Scientist: The target is the Rieske iron-sulfur subunit of the cytochrome bc1 complex from Actinomycetes, with this sequence: MAADDAGTAGPLTTTAAIPVGGGVVFRDRGVVITQPAAGVFLAFSATCTHQGCPVRAVAGGTINCFCHGSRFRIADGSVAGGPATEPLPRRPITVTGGAIDLD

The starting design is a minibinder of 73 residues: GPNRNYVTEETVRELRRLYYEALRVGEENGAPEDEVIMIRESFAYLVEEGFSKPDSVFSFRDNLIEFIEKFRQ

Predicted complex (target, then binder):
């Protein structure tokens, strides 16, 4: 993205920045973007549903919160491991021409 | 049991021992890769923070014990 300056506010990220089978946490926007299958992009709140800690990483097929060990599936935000009991809420996004933006 | 409101040197020593035991047990017993990655990343996070958050430290300790019990079979 470094070569494209579309003014002061570019897209949140690009499709190329999101690994297939993984994701990237954008802490300043409170969102995690995942690509569970090639060309499929989803976004979730980056606030853990246990006690409100920020999720820190996407690794091993899960979105991980290290405060108490909660893990959430990249495909739908569902709990893969507690103590959280509720899924991460979806965040609406738009994918256009390799750009990903929060709605 | 120990006071979970603060982290002592003994707490950290026990945590390190449990961490390496969990890695060994997981490797020997074919634990799922995602669970092993979570253990490694959680420990790295706690090291980076200097074990400064008792809730996280003791939660990780509990999680390590549970992991070891699950996979020691």
């Amino acid at each position: 993205m470094a070569a494209d300056d579309a003014g002061t506010a570019g897209p949140l990220t690009t499709t190329a920045a999101i690994p297939v089978g993984g994701g990237v946490v954008f802490r300043d926007r409170g969102v995690v973007i995942t690509q569970p299958a090639a060309g499929v992009f989803l976004a979730f709140s980056a606030t853990c549903t246990h006690q409100g800690c920020p999720v820190r990483a996407v690794a091993g097929g899960t979105i991980n919160c290290f405060c108490h060990g909660s893990r959430f599936r990249i495909a739908d935000g569902s709990v893969a491991g507690g103590p959280a009991t509720e899924p991460l809420p979806r965040r609406p996004i738009t994918v256009t021409g390799g750009a990903i933006d929060l709605d | 049991g120990p006071n979970r409101n603060y982290v002592t040197e003994e707490t950290v020593r026990e945590l390190r021992r449990l961490y390496y035991e969990a890695l060994r047990v997981g490797e020997e017993n074919g634990a799922p890769e995602d669970e092993v990655i979570m253990i490694r990343e959680s420990f790295a996070y706690l090291v980076e923070e200097g074990f400064s958050k008792p809730d996280s430290v003791f939660s990780f300790r509990d999680n390590l014990i549970e992991f070891i019990e699950k996979f020691r079979q």

How does it sit on the target?

Colleague: It has no placement that can be trusted. All structures and binding changes here are computed predictions, not observations. Each variant is built on the running best and compared with it, beginning with this design.

Scientist: Is the Asp34Tyr variant, altered in the binder's second helix, a stronger or weaker binder?

Colleague: Weaker, by prediction. A small acid gives way to a large aromatic ring, but neither design docks reliably, so contacts cannot explain the loss.

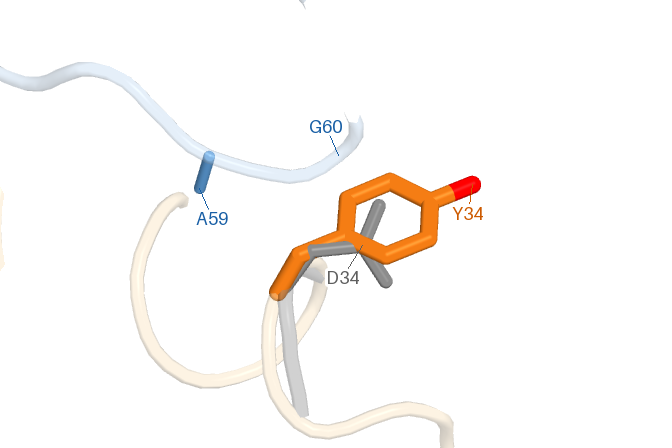
Asp34Tyr with the old binder laid onto the new pose, showing the old side chain in gray, the new in orange, and target Ala59 and Gly60 in blue. In every panel, a dashed line is a polar contact in that particular model; the text counts only contacts that most of the models share.

Scientist: Is Asn63Gln, in the third helix, expected to keep, gain or lose binding?

Colleague: It is likely to lose binding. The amide is retained on a side chain one carbon longer. The binder still finds no definite position, and the cause is unclear.

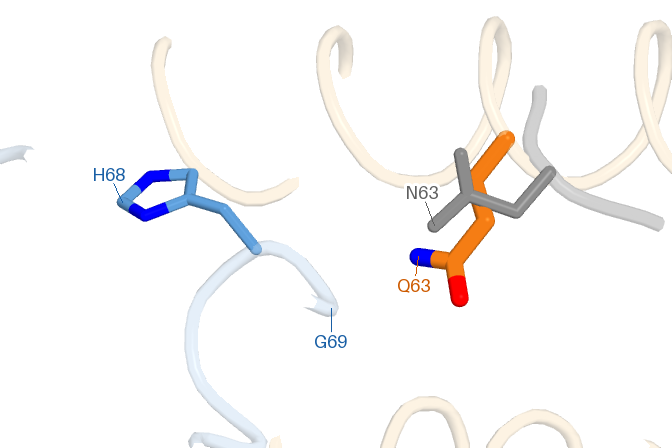
Asn63Gln with target His68 and Gly69.

Scientist: Which direction does affinity move with Ser42Asp, in the second helix?

Colleague: Downward, as modelled. A small hydroxyl becomes a negative charge, with no dependable contacts before or after to interpret.

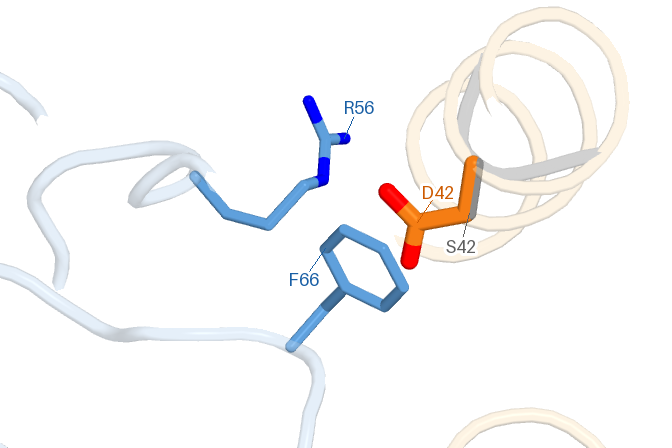
Ser42Asp with target Arg56 and Phe66, the old binder laid onto the new pose.

Scientist: Does Ser42Phe, together with Ser56Lys in the third helix, make a stronger or weaker binder?

Colleague: A weaker one is predicted. Two small side chains become a ring and a long, positively charged chain. The docking remains uncertain, and neither replacement can be blamed alone. The starting design is still the running best.

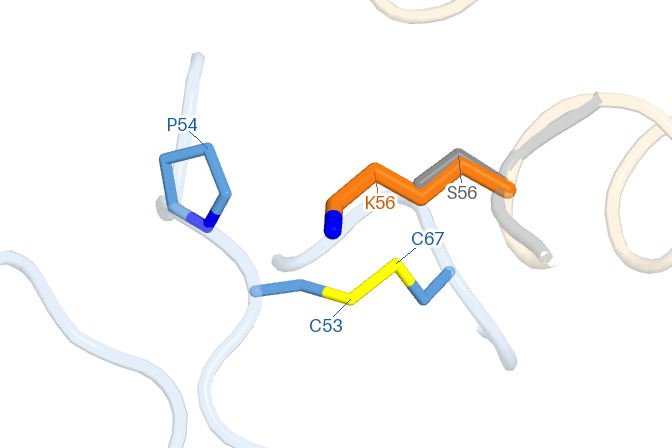
Ser56Lys with target Cys53, Pro54 and Cys67, the old binder laid onto the new pose.

Scientist: Should Met38Phe, in the second helix, keep, gain or lose binding?

Colleague: It is expected to gain, and becomes the running best. Where the methionine design has no settled pose, this one does, with binder Phe38 resting against target Asn64, Phe66, Gly69 and Arg71. A flat, rigid ring plausibly fits this patch better than a flexible chain: the target's glycine leaves room, and its phenylalanine offers a nonpolar partner.

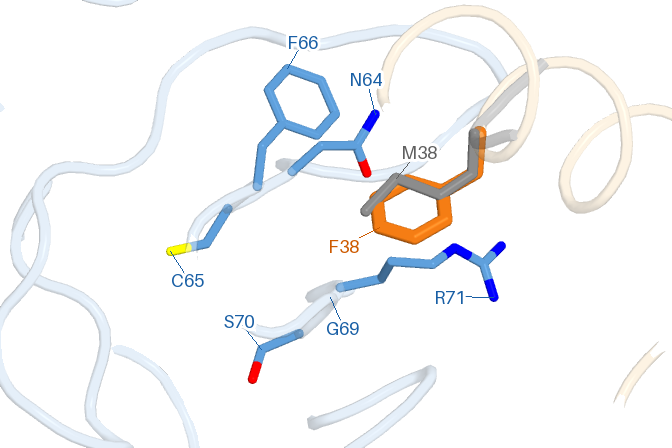
Met38Phe with target Asn64, Phe66, Gly69 and Arg71.

Scientist: With Phe38 carried forward, which way does affinity go with Glu41Asp in the second helix and Glu69Arg in the third?

Colleague: Sharply upward in the prediction, and both are carried forward. Binder Glu41 lies against target Ala59 and Phe66, while the shorter Asp41 meets only Phe66. Binder position 69 reverses its charge but has no lasting target contact in either form. The shorter acid may fit better, or the altered overall charge may help. The contacts do not explain so large a gain, and the credit cannot be divided.

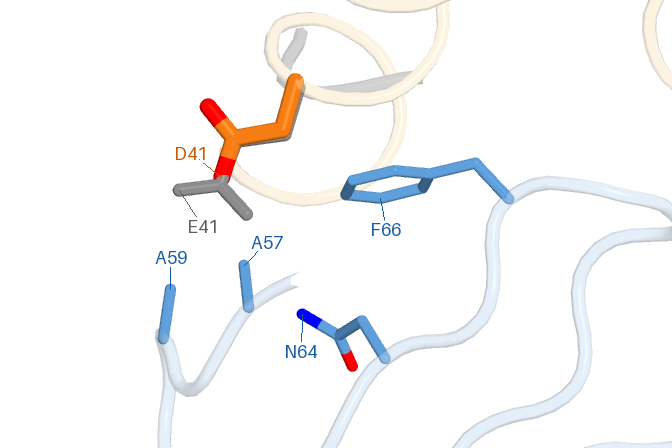
Glu41Asp with target Ala57, Ala59, Asn64 and Phe66.

Scientist: Is the Asp55Arg variant, in the third helix, stronger or weaker than the running best?

Colleague: Much weaker, as computed. Binder Asp55 only grazes target Cys67 and His68, and arginine brushes those and target Gln51. Such light contacts say little about the loss. My inference is that positive charge or added bulk is unwelcome beside this target loop.

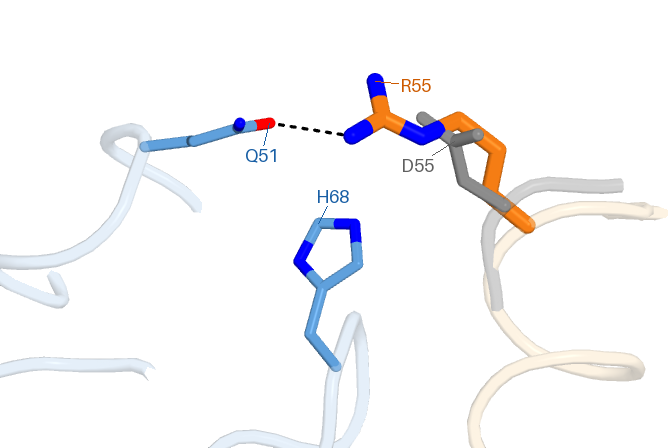
Asp55Arg with target Gln51 and His68.

Scientist: And is Asp55Pro expected to keep, gain or lose binding?

Colleague: It is likely to lose binding, so the binder keeps Asp55. Proline skims the same target residues, Cys67 and His68. With contacts unchanged, the cost may come from removing the negative charge or from proline's constraint on the backbone.

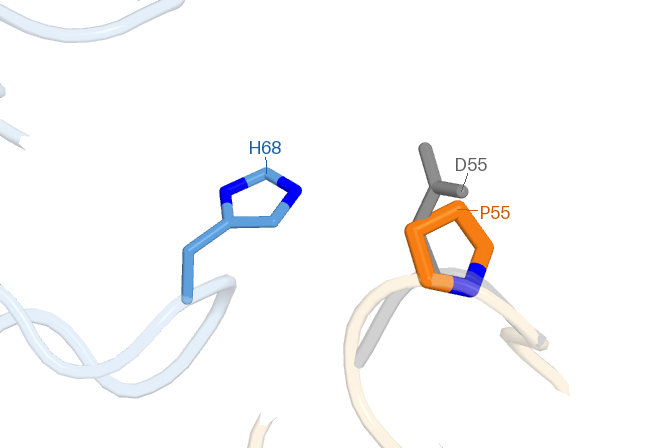
Asp55Pro with target His68.

Scientist: Where does affinity move with Asp41Asn?

Colleague: Steeply downward, by prediction. Both side chains sit against target Phe66 and are nearly the same size, but asparagine is neutral, which suggests that the charge matters. Elsewhere, the salt bridge to target Arg71 passes from binder Asp34 to binder Glu35, though that exchange need not cause the loss.

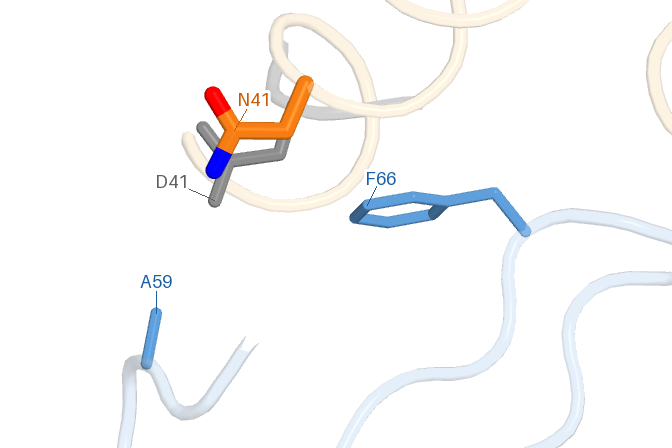
Asp41Asn with target Ala59 and Phe66.

Scientist: Is a variant with Asp34Glu and Tyr45Phe, both in the second helix, stronger or weaker?

Colleague: Neither; it is modelled about on par, and the running best stands. Binder Glu34 still touches target Gly60 but lacks the aspartate's salt bridge to target Arg71, which binder Glu35 takes up. Binder Phe45 retains the tyrosine's packing against target Arg56 and Phe66 and adds Cys67. The hydroxyl looks dispensable and the neighboring acid seems able to stand in, although opposing effects could be cancelling.

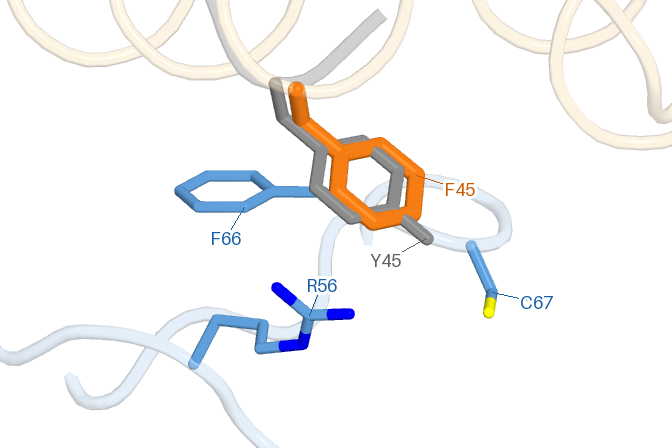
Tyr45Phe with target Arg56, Phe66 and Cys67.

Scientist: Would Asp41Gln keep, gain or lose binding?

Colleague: It is expected to lose binding. Glutamine preserves the contact with target Phe66, and binder Glu35 even gains a salt bridge to target Arg71. Both neutral amides thus fare worse than aspartate, which points to a preference for negative charge, although binder Asp41 has no salt bridge to account for it.

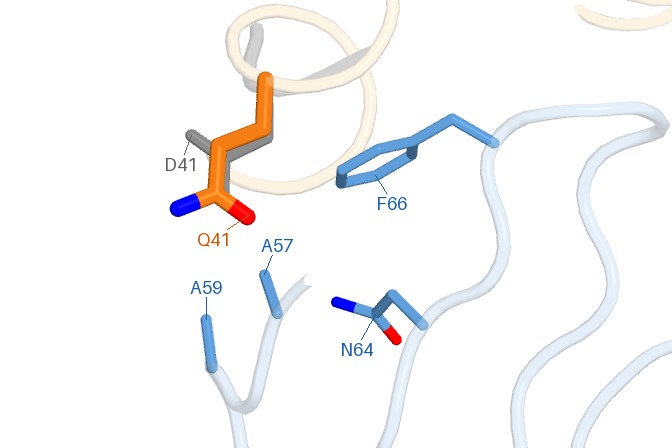
Asp41Gln with target Ala57, Ala59, Asn64 and Phe66.

Scientist: Which direction does affinity take with Phe38Lys plus Ser59Leu, in the third helix?

Colleague: Far downward in the prediction, and the binder no longer has a reliable pose. Beforehand, binder Phe38 covers target Asn64, Phe66, Gly69 and Arg71, and binder Ser59 lies against target His68. Trading the ring for a positive charge near the target's arginine is a plausible cause, but the bulkier leucine may contribute too.

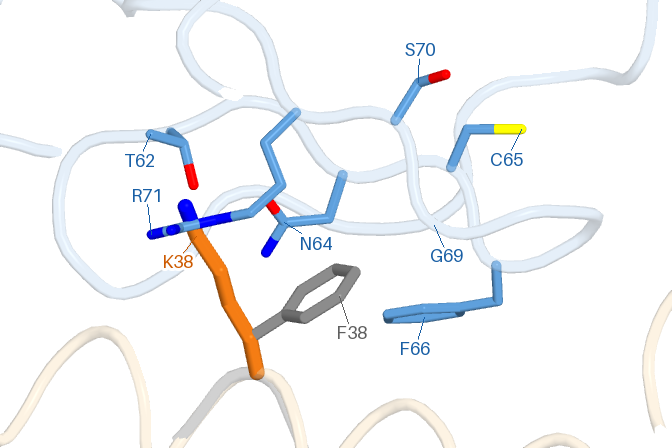
Phe38Lys with target Asn64, Phe66, Gly69 and Arg71, the variant laid onto the earlier design's pose.

Scientist: Is the Ser56Ile variant a stronger or weaker binder?

Colleague: Weaker, as computed. Binder Ser56 nestles against target Cys67 and hydrogen-bonds to its backbone. Isoleucine maintains the contact but has no hydroxyl to make the bond. This exposed stretch of target backbone appears to suit a small polar partner better than a branched, nonpolar one.

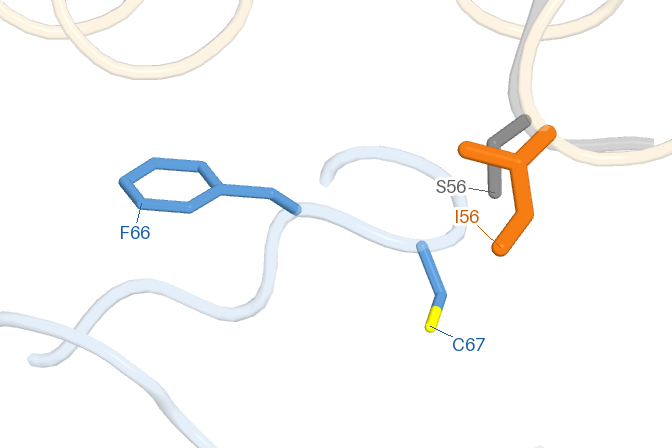
Ser56Ile with target Phe66 and Cys67.

Scientist: Is Ser42Trp expected to keep, gain or lose binding?

Colleague: It is likely to gain binding, and becomes the running best. Binder Ser42 hardly reaches target Phe66, whereas tryptophan spreads across target Phe66, His68 and Gly69 and hydrogen-bonds to the Phe66 backbone. Binder Ser56 also shifts its side-chain hydrogen bond from the backbone of target Cys67 to that of Phe66, while its own backbone now bonds to that of Cys67.

Tryptophan probably suits this loop because it combines a broad ring with an NH donor. Aspartate and phenylalanine lack that combination, though their variants start from a design without a settled pose, and the phenylalanine comes with a second replacement.

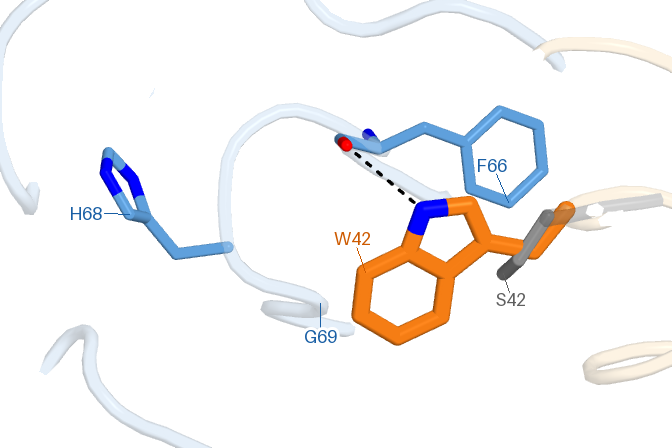
Ser42Trp with target Phe66, His68 and Gly69.

Scientist: With Trp42 in the binder, which way does affinity move with Asp41Glu and Asp55Glu?

Colleague: Predicted affinity stays about where it is, so neither is carried forward. Binder Glu55 turns the aspartate's glancing contact into packing and a hydrogen bond with target His68. Binder position 41 moves from target Phe66 to Ala59, and binder Ile37 picks up target Ala59 and Gly60.

Against that, binder Asp34 leaves target Gly60, and binder Ser56 loses its packing and backbone bond with target Cys67. Both replacements preserve negative charge, and the gains and losses seem to balance.

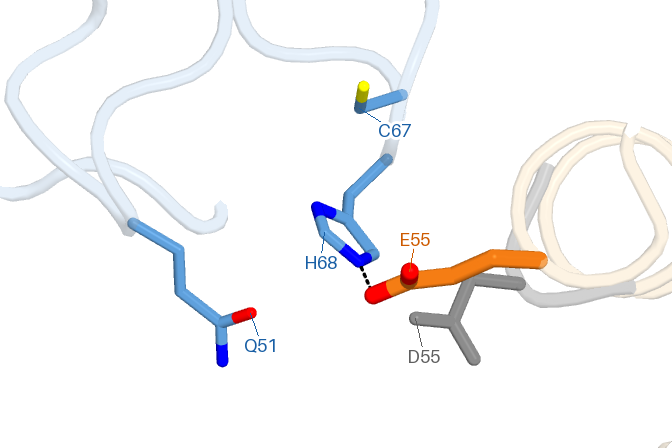
Asp55Glu with target Gln51, Cys67 and His68.

Scientist: Is the Glu66Asn variant, in the binder's third helix, stronger or weaker?

Colleague: Neither; it is predicted to be about level, and the running best is unchanged. Neither the acid nor the amide holds a contact with the target, which probably explains the indifference.

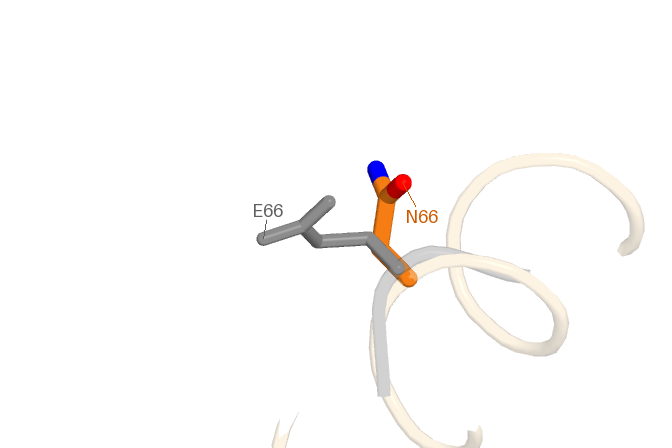
Glu66Asn, with no target residue near enough to be drawn.

Scientist: Which design is best overall?

Colleague: The one carrying Met38Phe, Glu41Asp, Ser42Trp and Glu69Arg. It is predicted to bind far better than the start, through a confidently modelled interface. Its sequence is: GPNRNYVTEETVRELRRLYYEALRVGEENGAPEDEVIFIRDWFAYLVEEGFSKPDSVFSFRDNLIEFIRKFRQ

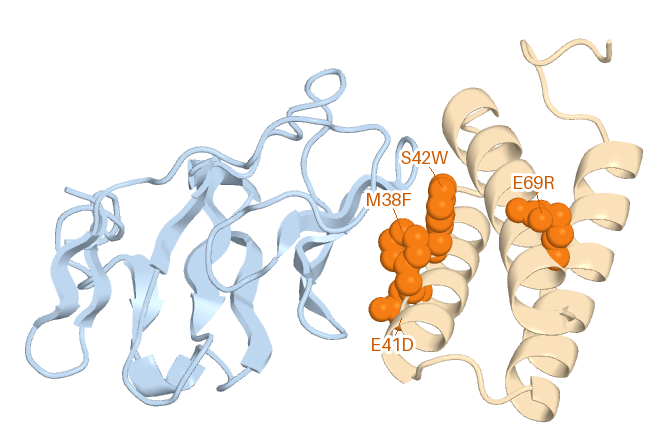
The whole final complex, with the target in pale blue, the binder in pale orange, and side chains that differ from the start as orange spheres.

Scientist: What does this target want from a binder?

Colleague: The predictions favor aromatic side chains along one face of the binder's second helix, gathered around target Phe66. Binder Phe38 covers the patch from target Asn64 to Arg71, and binder Trp42 adds packing and a hydrogen bond to the loop backbone; each is supported by a single replacement. Binder Tyr45 lies against target Arg56 and Phe66, where phenylalanine may also serve.

Acids flank these rings, with binder Asp34 bridging to target Arg71 and binder Glu48 to target Arg56, though no variant tests the latter pair. On the third helix, the modelled interface uses small polar residues: binder Ser56 bonds to the backbone of target Phe66 and Cys67, and binder Ser59 meets target His68.

The predictions also favor keeping acids at binder positions 41 and 55. They disfavor neutral amides at 41, arginine or proline at 55, and isoleucine at 56, and they weigh heavily against combining lysine at 38 with leucine at 59.